The binder, an antibody Fv, covers one face of a helix on the target, together with the N-terminal segment, a hydrophobic loop and parts of nearby strands. The target is a DUF2187 domain-containing protein from Metabacillus, and the sequence may represent a single domain of it.

Target sequence: MHKEQPHSVTTVDYKRIDDNKCFVEVKGYDAILGSEFKGVIKFLNGEPFGDIIHPLNSSLSPDCRVFVTTYLITKYNEGEYN

Starting design: VH: EVQLQESGPSLVKPSQTLSLTCSVTGDSITRNLWSWIRKFPGNKLEYMGYIFLNGSTYYHPSLKSRISITRDTSKNQYYLQLNSVTTEDTATYYCARWILDYWGQGTSVTVSS VL: DIVLTQSPATLSVTPGDSVSLSCRASQSIKRGLHWYQQKSHESPRLLIKYASVLMSGIPSRFSGSGSGTDFTLSINSVETEDFGMYFCQQALQLPYTFGGGTKLEIK

Structure prediction before any mutation:
């Protein structure tokens, strides 16, 4: 039986530092690579930064990096990390 | 529902610049990743590049010297500019959203004298 | 660039037949393969992502399998609306590349 699973990501935890800065921990699955991942994201002035979404250094497939980045920005803008 | 629509000229002369517009409704171009793809005569598809939600871009290496992808977030539009076209740039051009799950209708462009 | 080779180039079948379309990558792309259908005068439609994940609204007669270098799109009991071009696309690394296509046509 092989595993059929799309990309996934969930927020494990977050911590708001001030109005412009917060940290978000995520975990998920990269469907292209077939592997799980975890990472910490720093939001500064509404922009996310972190190793797993880095355009050059990410260990995620390009498709999954886009997926995770889109998820994070959506959650941030919906006020989920306040 | 997300909809994409290409617009621009159907005929461009060699050495000129091809300029196309993708108009997006049902989603914001400040979210996701927005691509240009073209299909040559003979059913050959080529991924040309993208503009990402933060404005950063990627271009196919073979096009890097001639291509530009930009956007106007107030109009919810993004653009393809391809400089110095030749007859080999004759193709149907598509705009598409991330993982290529929503495509425009395509616009046919002929490069001819 | 990662080259995708699709075979056969043309597949002639009668409605009700079951078929398999092949896509082979020049190097491992793990599960990073998407399948598209394109009918005449239409835009490509994403059928299957990540080798085997069926897109919403796509009939269950479509399925995908494979990983690494060898991938298959299967259609159980082809229907008349299924005729057209089928393309595979690798999404492991940029630039994304497409196969040359398989034309599924009525016998």

All structures and binding effects described here are model predictions, not experimental observations. Binder residues are labelled heavy or light and numbered sequentially along each chain, rather than by an antibody scheme. Each variant is compared with the parent sequence, the best design at that point.

## Variant 1

With serine in place of heavy Trp98 and methionine in place of light Gly32, the modelled interface deteriorates sharply. The tryptophan, in CDR-H3, hydrogen-bonds to target Asp63 and lies against target Val66 and Phe67, while the glycine grazes target Ile32. The variant cannot be placed reliably, so lost ring packing and crowding by methionine are only possible explanations.

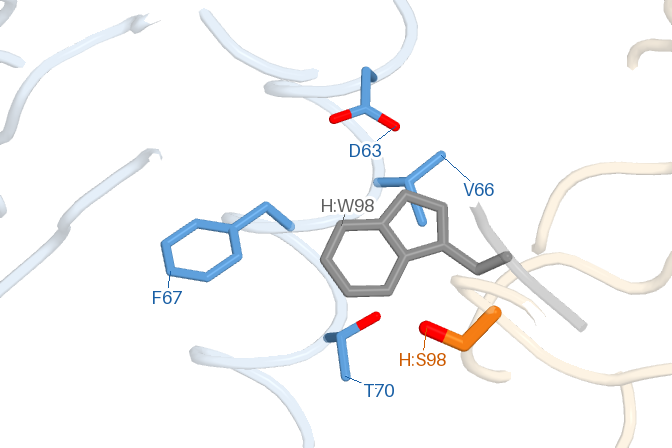
Serine (orange) in place of heavy Trp98 (gray), with target Asp63, Val66, Phe67 and Thr70 (blue). Here and below, any dashes link polar atoms that lie close in one sampled model; the text goes by what most predictions agree on, which may be fewer bonds.

## Variant 2

Phenylalanine in place of heavy Leu33, with asparagine in place of light Tyr96, is strongly disfavored by the calculation. The original residues rest on target Val66 and Pro62, respectively. No dependable binding geometry emerges; phenylalanine may be too bulky, or asparagine too small and polar.

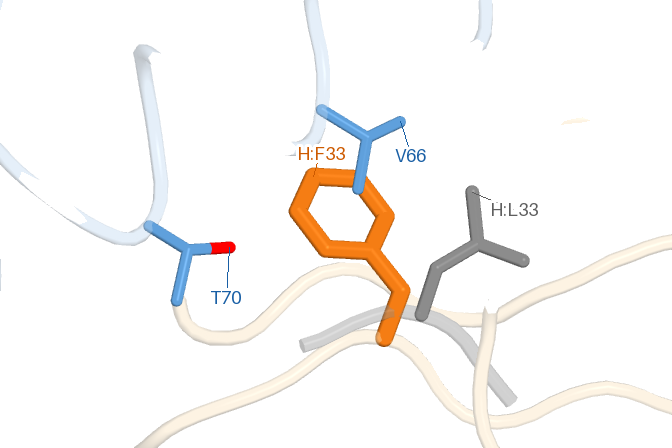
Phenylalanine in place of heavy Leu33, with target Val66 and Thr70.

## Variant 3

Phenylalanine in place of heavy Leu53 and valine in place of light Tyr50 are together predicted to be harmless, but bring no gain. Phenylalanine keeps the contact with target Ile73 and adds target Pro48 and Thr69. Valine gives up target Pro6, His7 and Asp63, although light His34 now hydrogen-bonds to that aspartate. Gains and losses may cancel, and the parent sequence stands.

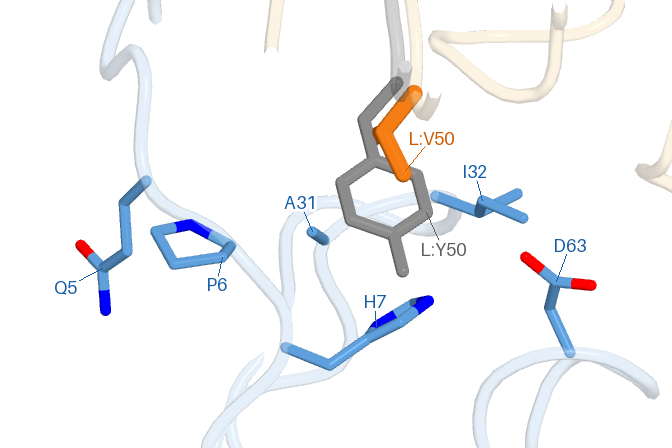
Valine in place of light Tyr50, with target Pro6, His7, Ala31, Ile32 and Asp63.

## Variant 4

Asparagine in place of heavy Phe52, with leucine in place of light Gly32, is expected to hurt greatly. The phenylalanine covers target Val66 and Thr69, which a small amide would probably do poorly, and leucine may crowd target Ile32. The variant's placement is too uncertain to confirm either idea.

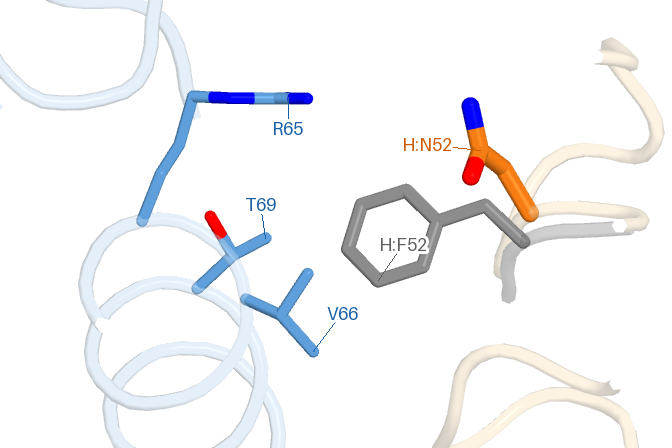
Asparagine in place of heavy Phe52, overlaid on the parent pose, with target Arg65, Val66 and Thr69.

## Variant 5

Arginine in place of heavy Trp98 and tryptophan in place of light Gly32 are predicted to be very harmful. No trustworthy complex results. Charged arginine may suit target Val66 and Phe67 badly, and tryptophan may not fit where glycine approaches target Ile32.

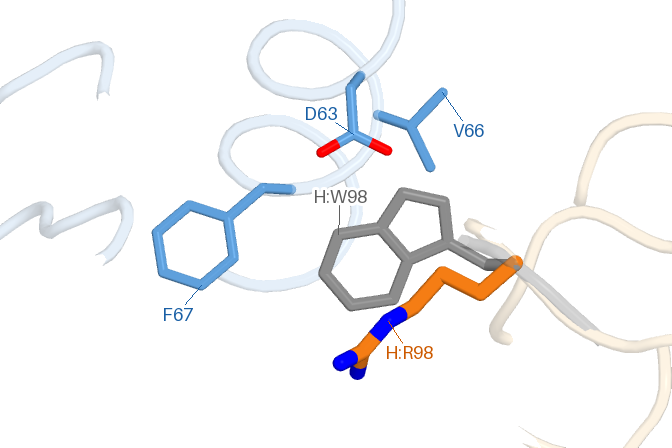
Arginine in place of heavy Trp98, overlaid on the parent pose, with target Asp63, Val66 and Phe67.

## Variant 6

With glycine in place of heavy Ile99 and tyrosine in place of light Val53, the modelled interface improves. Tyrosine settles against target Pro6, which valine only brushes. Glycine drops a marginal contact with target Asp63, and light Tyr50 loses its hydrogen bond to that residue. Aromatic rings pair well with proline, a plausible source of the gain, although neither mutation is tested alone. Both are carried forward.

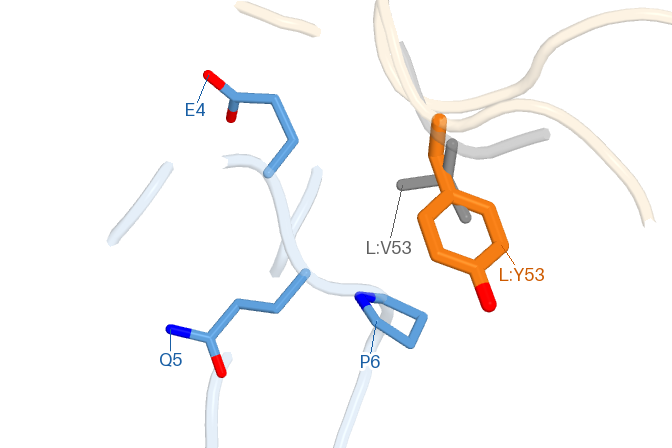
Tyrosine in place of light Val53, with target Glu4, Gln5 and Pro6.

## Variant 7

Methionine in place of heavy Leu100, with leucine in place of light Ala91, is strongly favored by the calculation. Heavy position 100 has no stable target contact before or after, and light position 91 only skims target Ile32, Pro62 and now Asp63. The benefit may be indirect: heavy Trp98 gains packing against target His7 and recovers a hydrogen bond to the target Asp63 backbone, although heavy Tyr50 loses one to target Arg65. Both mutations enter the parent sequence.

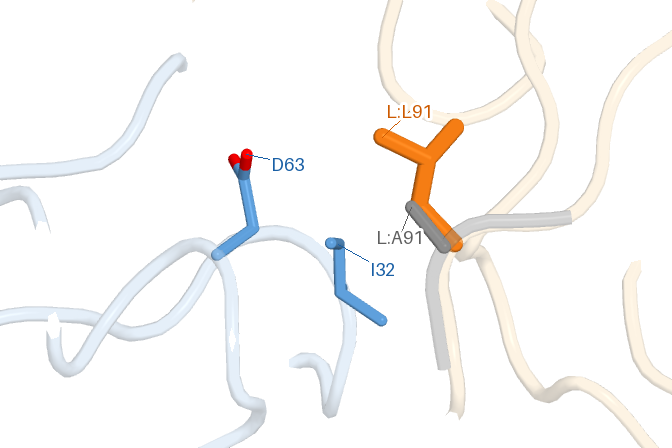
Leucine in place of light Ala91, with target Ile32 and Asp63.

## Variant 8

Isoleucine in place of heavy Leu33 and phenylalanine in place of light Tyr96 are expected to hurt severely. Contact with target Val66 persists, and that with target Pro62 tightens. However, heavy Trp98 loses target His7, Phe67 and its bond to the Asp63 backbone, suggesting that even conservative mutations can unseat it.

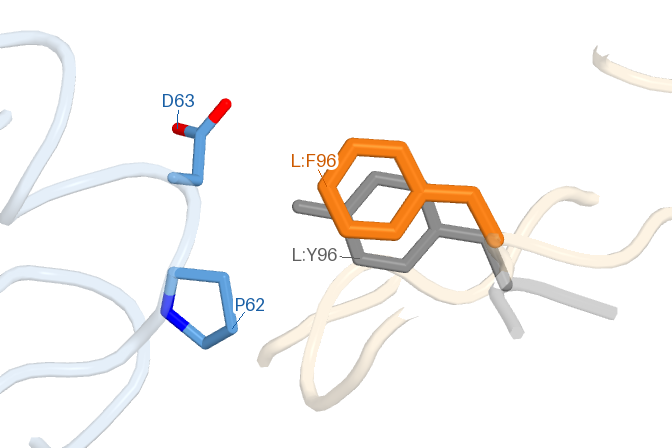
Phenylalanine in place of light Tyr96, with target Pro62 and Asp63.

## Variant 9

With leucine in place of both heavy Phe52 and light Tyr50, the modelled interface deteriorates greatly. Heavy Leu52 scarcely reaches target Val66 and misses Thr69, while light Leu50 gives up target Pro6 and His7. Heavy Trp98 also loses target His7 and its backbone bond. Leucine apparently cannot span the surfaces that the rings cover.

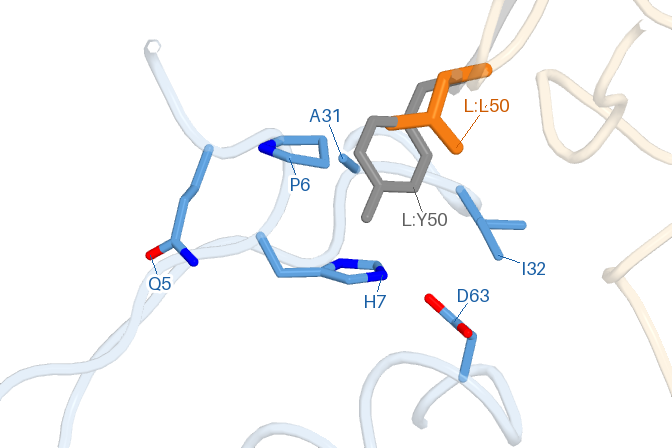
Leucine in place of light Tyr50, with target Pro6, His7, Ala31 and Ile32.

## Variant 10

Isoleucine in place of heavy Phe52, with asparagine in place of light Tyr53, is predicted to be very harmful. Isoleucine retains only a glancing contact with target Thr69. Asparagine leaves target Pro6 and hydrogen-bonds to the target Glu4 backbone. That bond seems insufficient compensation, as light Tyr50 also loses the proline and heavy Trp98 its backbone bond.

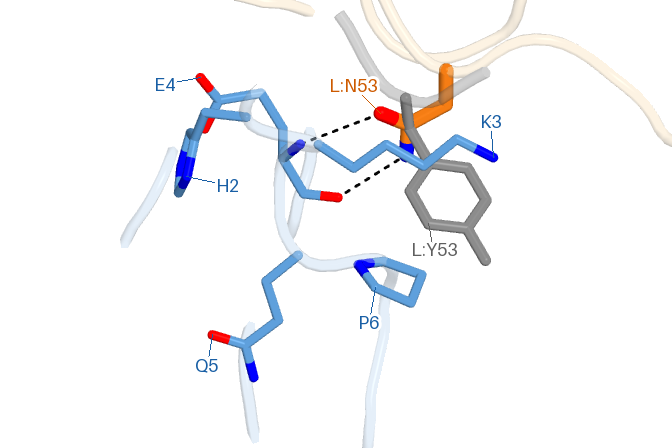
Asparagine in place of light Tyr53, with target Glu4, Gln5 and Pro6.

## Variant 11

Tyrosine in place of heavy Phe52, with methionine in place of heavy Trp98, is disfavored by the calculation. Tyrosine preserves the packing against target Val66 and Thr69. Methionine still meets target Asp63 and Val66 but loses target His7, Phe67 and the hydrogen bonds, making it the likelier cause.

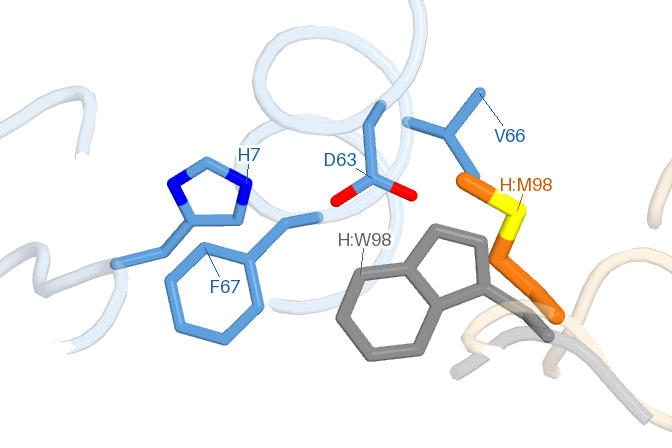
Methionine in place of heavy Trp98, with target His7, Asp63, Val66 and Phe67.

## Variant 12

Serine in place of heavy Leu53 and tyrosine in place of light Arg31 are expected to hurt badly. The leucine lies against target Thr70 and Ile73, while the arginine hydrogen-bonds to target Tyr29 and pairs backbone to backbone with target Ile32. The variant has no reliable orientation, perhaps because both patches are disturbed at once.

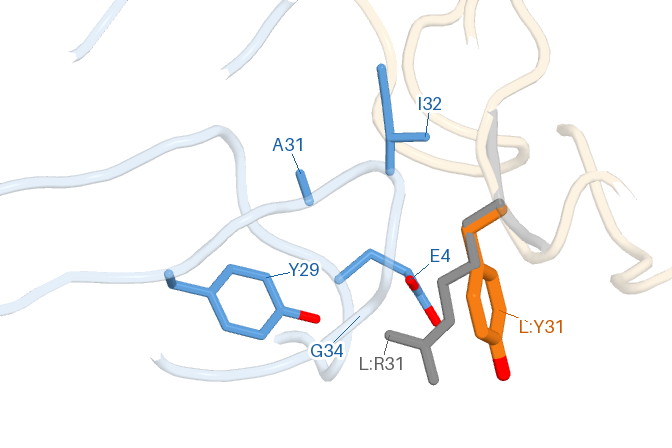
Tyrosine in place of light Arg31, overlaid on the parent pose, with target Tyr29, Ala31 and Ile32.

## Variant 13

With aspartate in place of heavy Leu53 and phenylalanine in place of light Leu94, the modelled interface deteriorates steeply. Packing against target Thr70 and Ile73 gives way to faint contacts with Thr69 and Ile73, as might be expected of a short, charged side chain. Phenylalanine loses the hold on target Pro62, and heavy Trp98 loses target His7, Phe67 and its backbone bond.

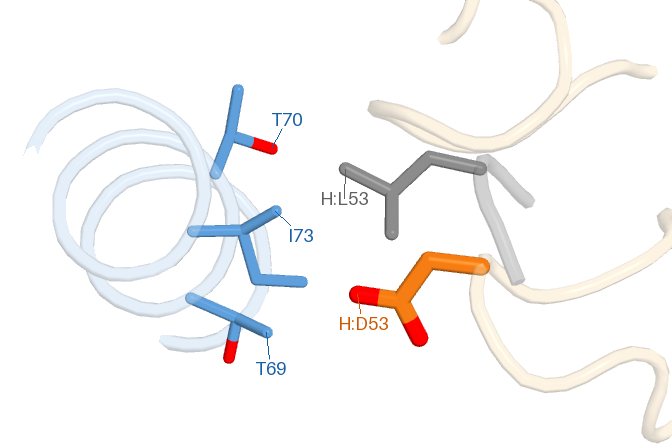
Aspartate in place of heavy Leu53, with target Thr69, Thr70 and Ile73.

## Variant 14

Isoleucine in place of light Tyr53 and glutamine in place of light Tyr96 are predicted to be harmful. Isoleucine keeps target Pro6 and adds Glu4 and Gln5, whereas glutamine loses slight contacts with target Pro62 and Asp63. Light Tyr50 regains its bond to target Asp63, but heavy Trp98 loses target His7 and its backbone bond, which may outweigh the gains.

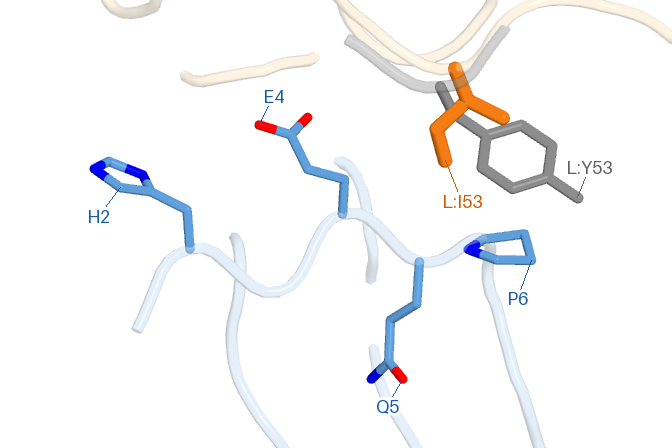
Isoleucine in place of light Tyr53, with target Glu4, Gln5 and Pro6.

## Variant 15

Phenylalanine in place of both light Tyr50 and light Leu94 is heavily disfavored by the calculation. Light Phe50 maintains the packing against target Pro6, His7, Ala31 and Ile32. Light Phe94 loses target Pro62, as in variant 13, and is the more probable cause. Heavy Trp98 again loses target His7 and its backbone bond.

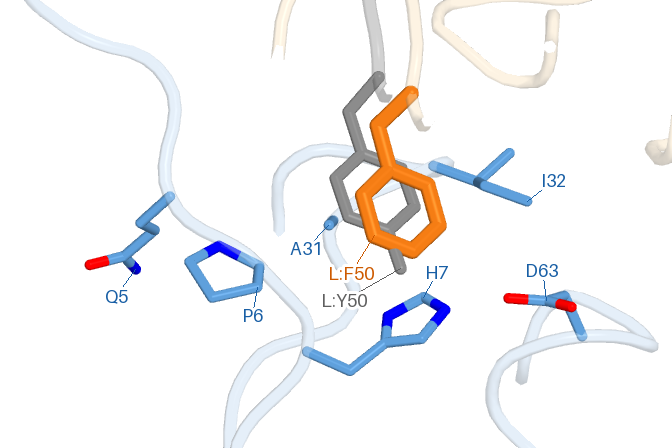
Phenylalanine in place of light Tyr50, with target Pro6, His7, Ala31 and Ile32.

## Variant 16

Tyrosine in place of heavy Leu53, with phenylalanine in place of light Tyr50, is expected to help. Heavy Tyr53 keeps target Ile73, exchanges Thr70 for Thr69, and reaches target Glu47 with packing and a hydrogen bond. Light Phe50 preserves the earlier contacts, so the gain plausibly comes from the heavy chain, although this is not isolated. Heavy Trp98 loses target His7 but keeps its hydrogen bonds. Both mutations are retained.

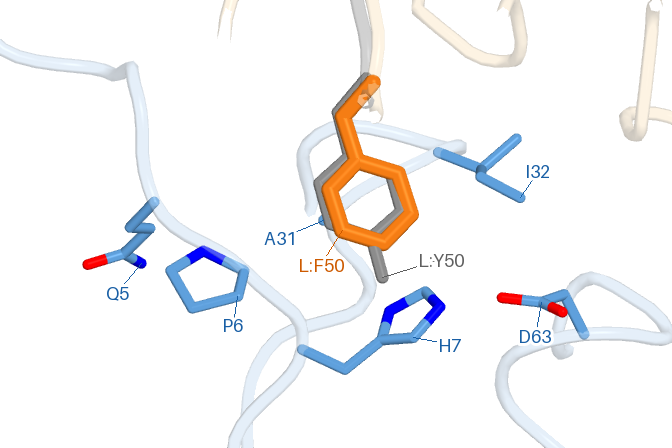
Phenylalanine in place of light Tyr50, with target Pro6, His7, Ala31 and Ile32.

## Final design and target preferences

Variant 16 is the best design overall, with a confidently modelled interface predicted to be far better than the starting one. It carries the new residues heavy Tyr53, Gly99 and Met100, and light Phe50, Tyr53 and Leu91.

Final sequence: VH: EVQLQESGPSLVKPSQTLSLTCSVTGDSITRNLWSWIRKFPGNKLEYMGYIFYNGSTYYHPSLKSRISITRDTSKNQYYLQLNSVTTEDTATYYCARWGMDYWGQGTSVTVSS VL: DIVLTQSPATLSVTPGDSVSLSCRASQSIKRGLHWYQQKSHESPRLLIKFASYLMSGIPSRFSGSGSGTDFTLSINSVETEDFGMYFCQQLLQLPYTFGGGTKLEIK

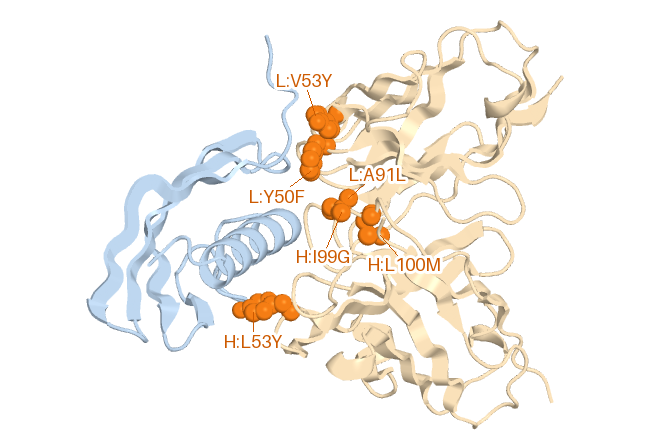
The final complex, with the target pale blue, the binder pale orange and side chains that differ from the start as orange spheres.

The predictions favor a binder centered on heavy Trp98, which hydrogen-bonds to target Asp63 and covers target Val66 and Phe67. Its bond to the aspartate's backbone is repeatedly missing from disfavored variants, whereas its contact with target His7 appears dispensable. Along the helix, they favor leucine at heavy 33, an aromatic ring at heavy 52, and a tyrosine at heavy 53 that bridges target Ile73 and Glu47. Light Leu94 and Tyr96 cover target Pro62, aromatic rings at light 50 and 53 meet target Pro6, and light Arg31 holds target Tyr29, Ala31 and Ile32.

The predictions disfavor replacing heavy Trp98, light Arg31 or light Tyr96, adding bulk at light 32 or 94, removing the ring at heavy 52, altering heavy Leu33, and putting small polar residues at heavy 53. Because every variant pairs two mutations, each of these preferences remains an inference.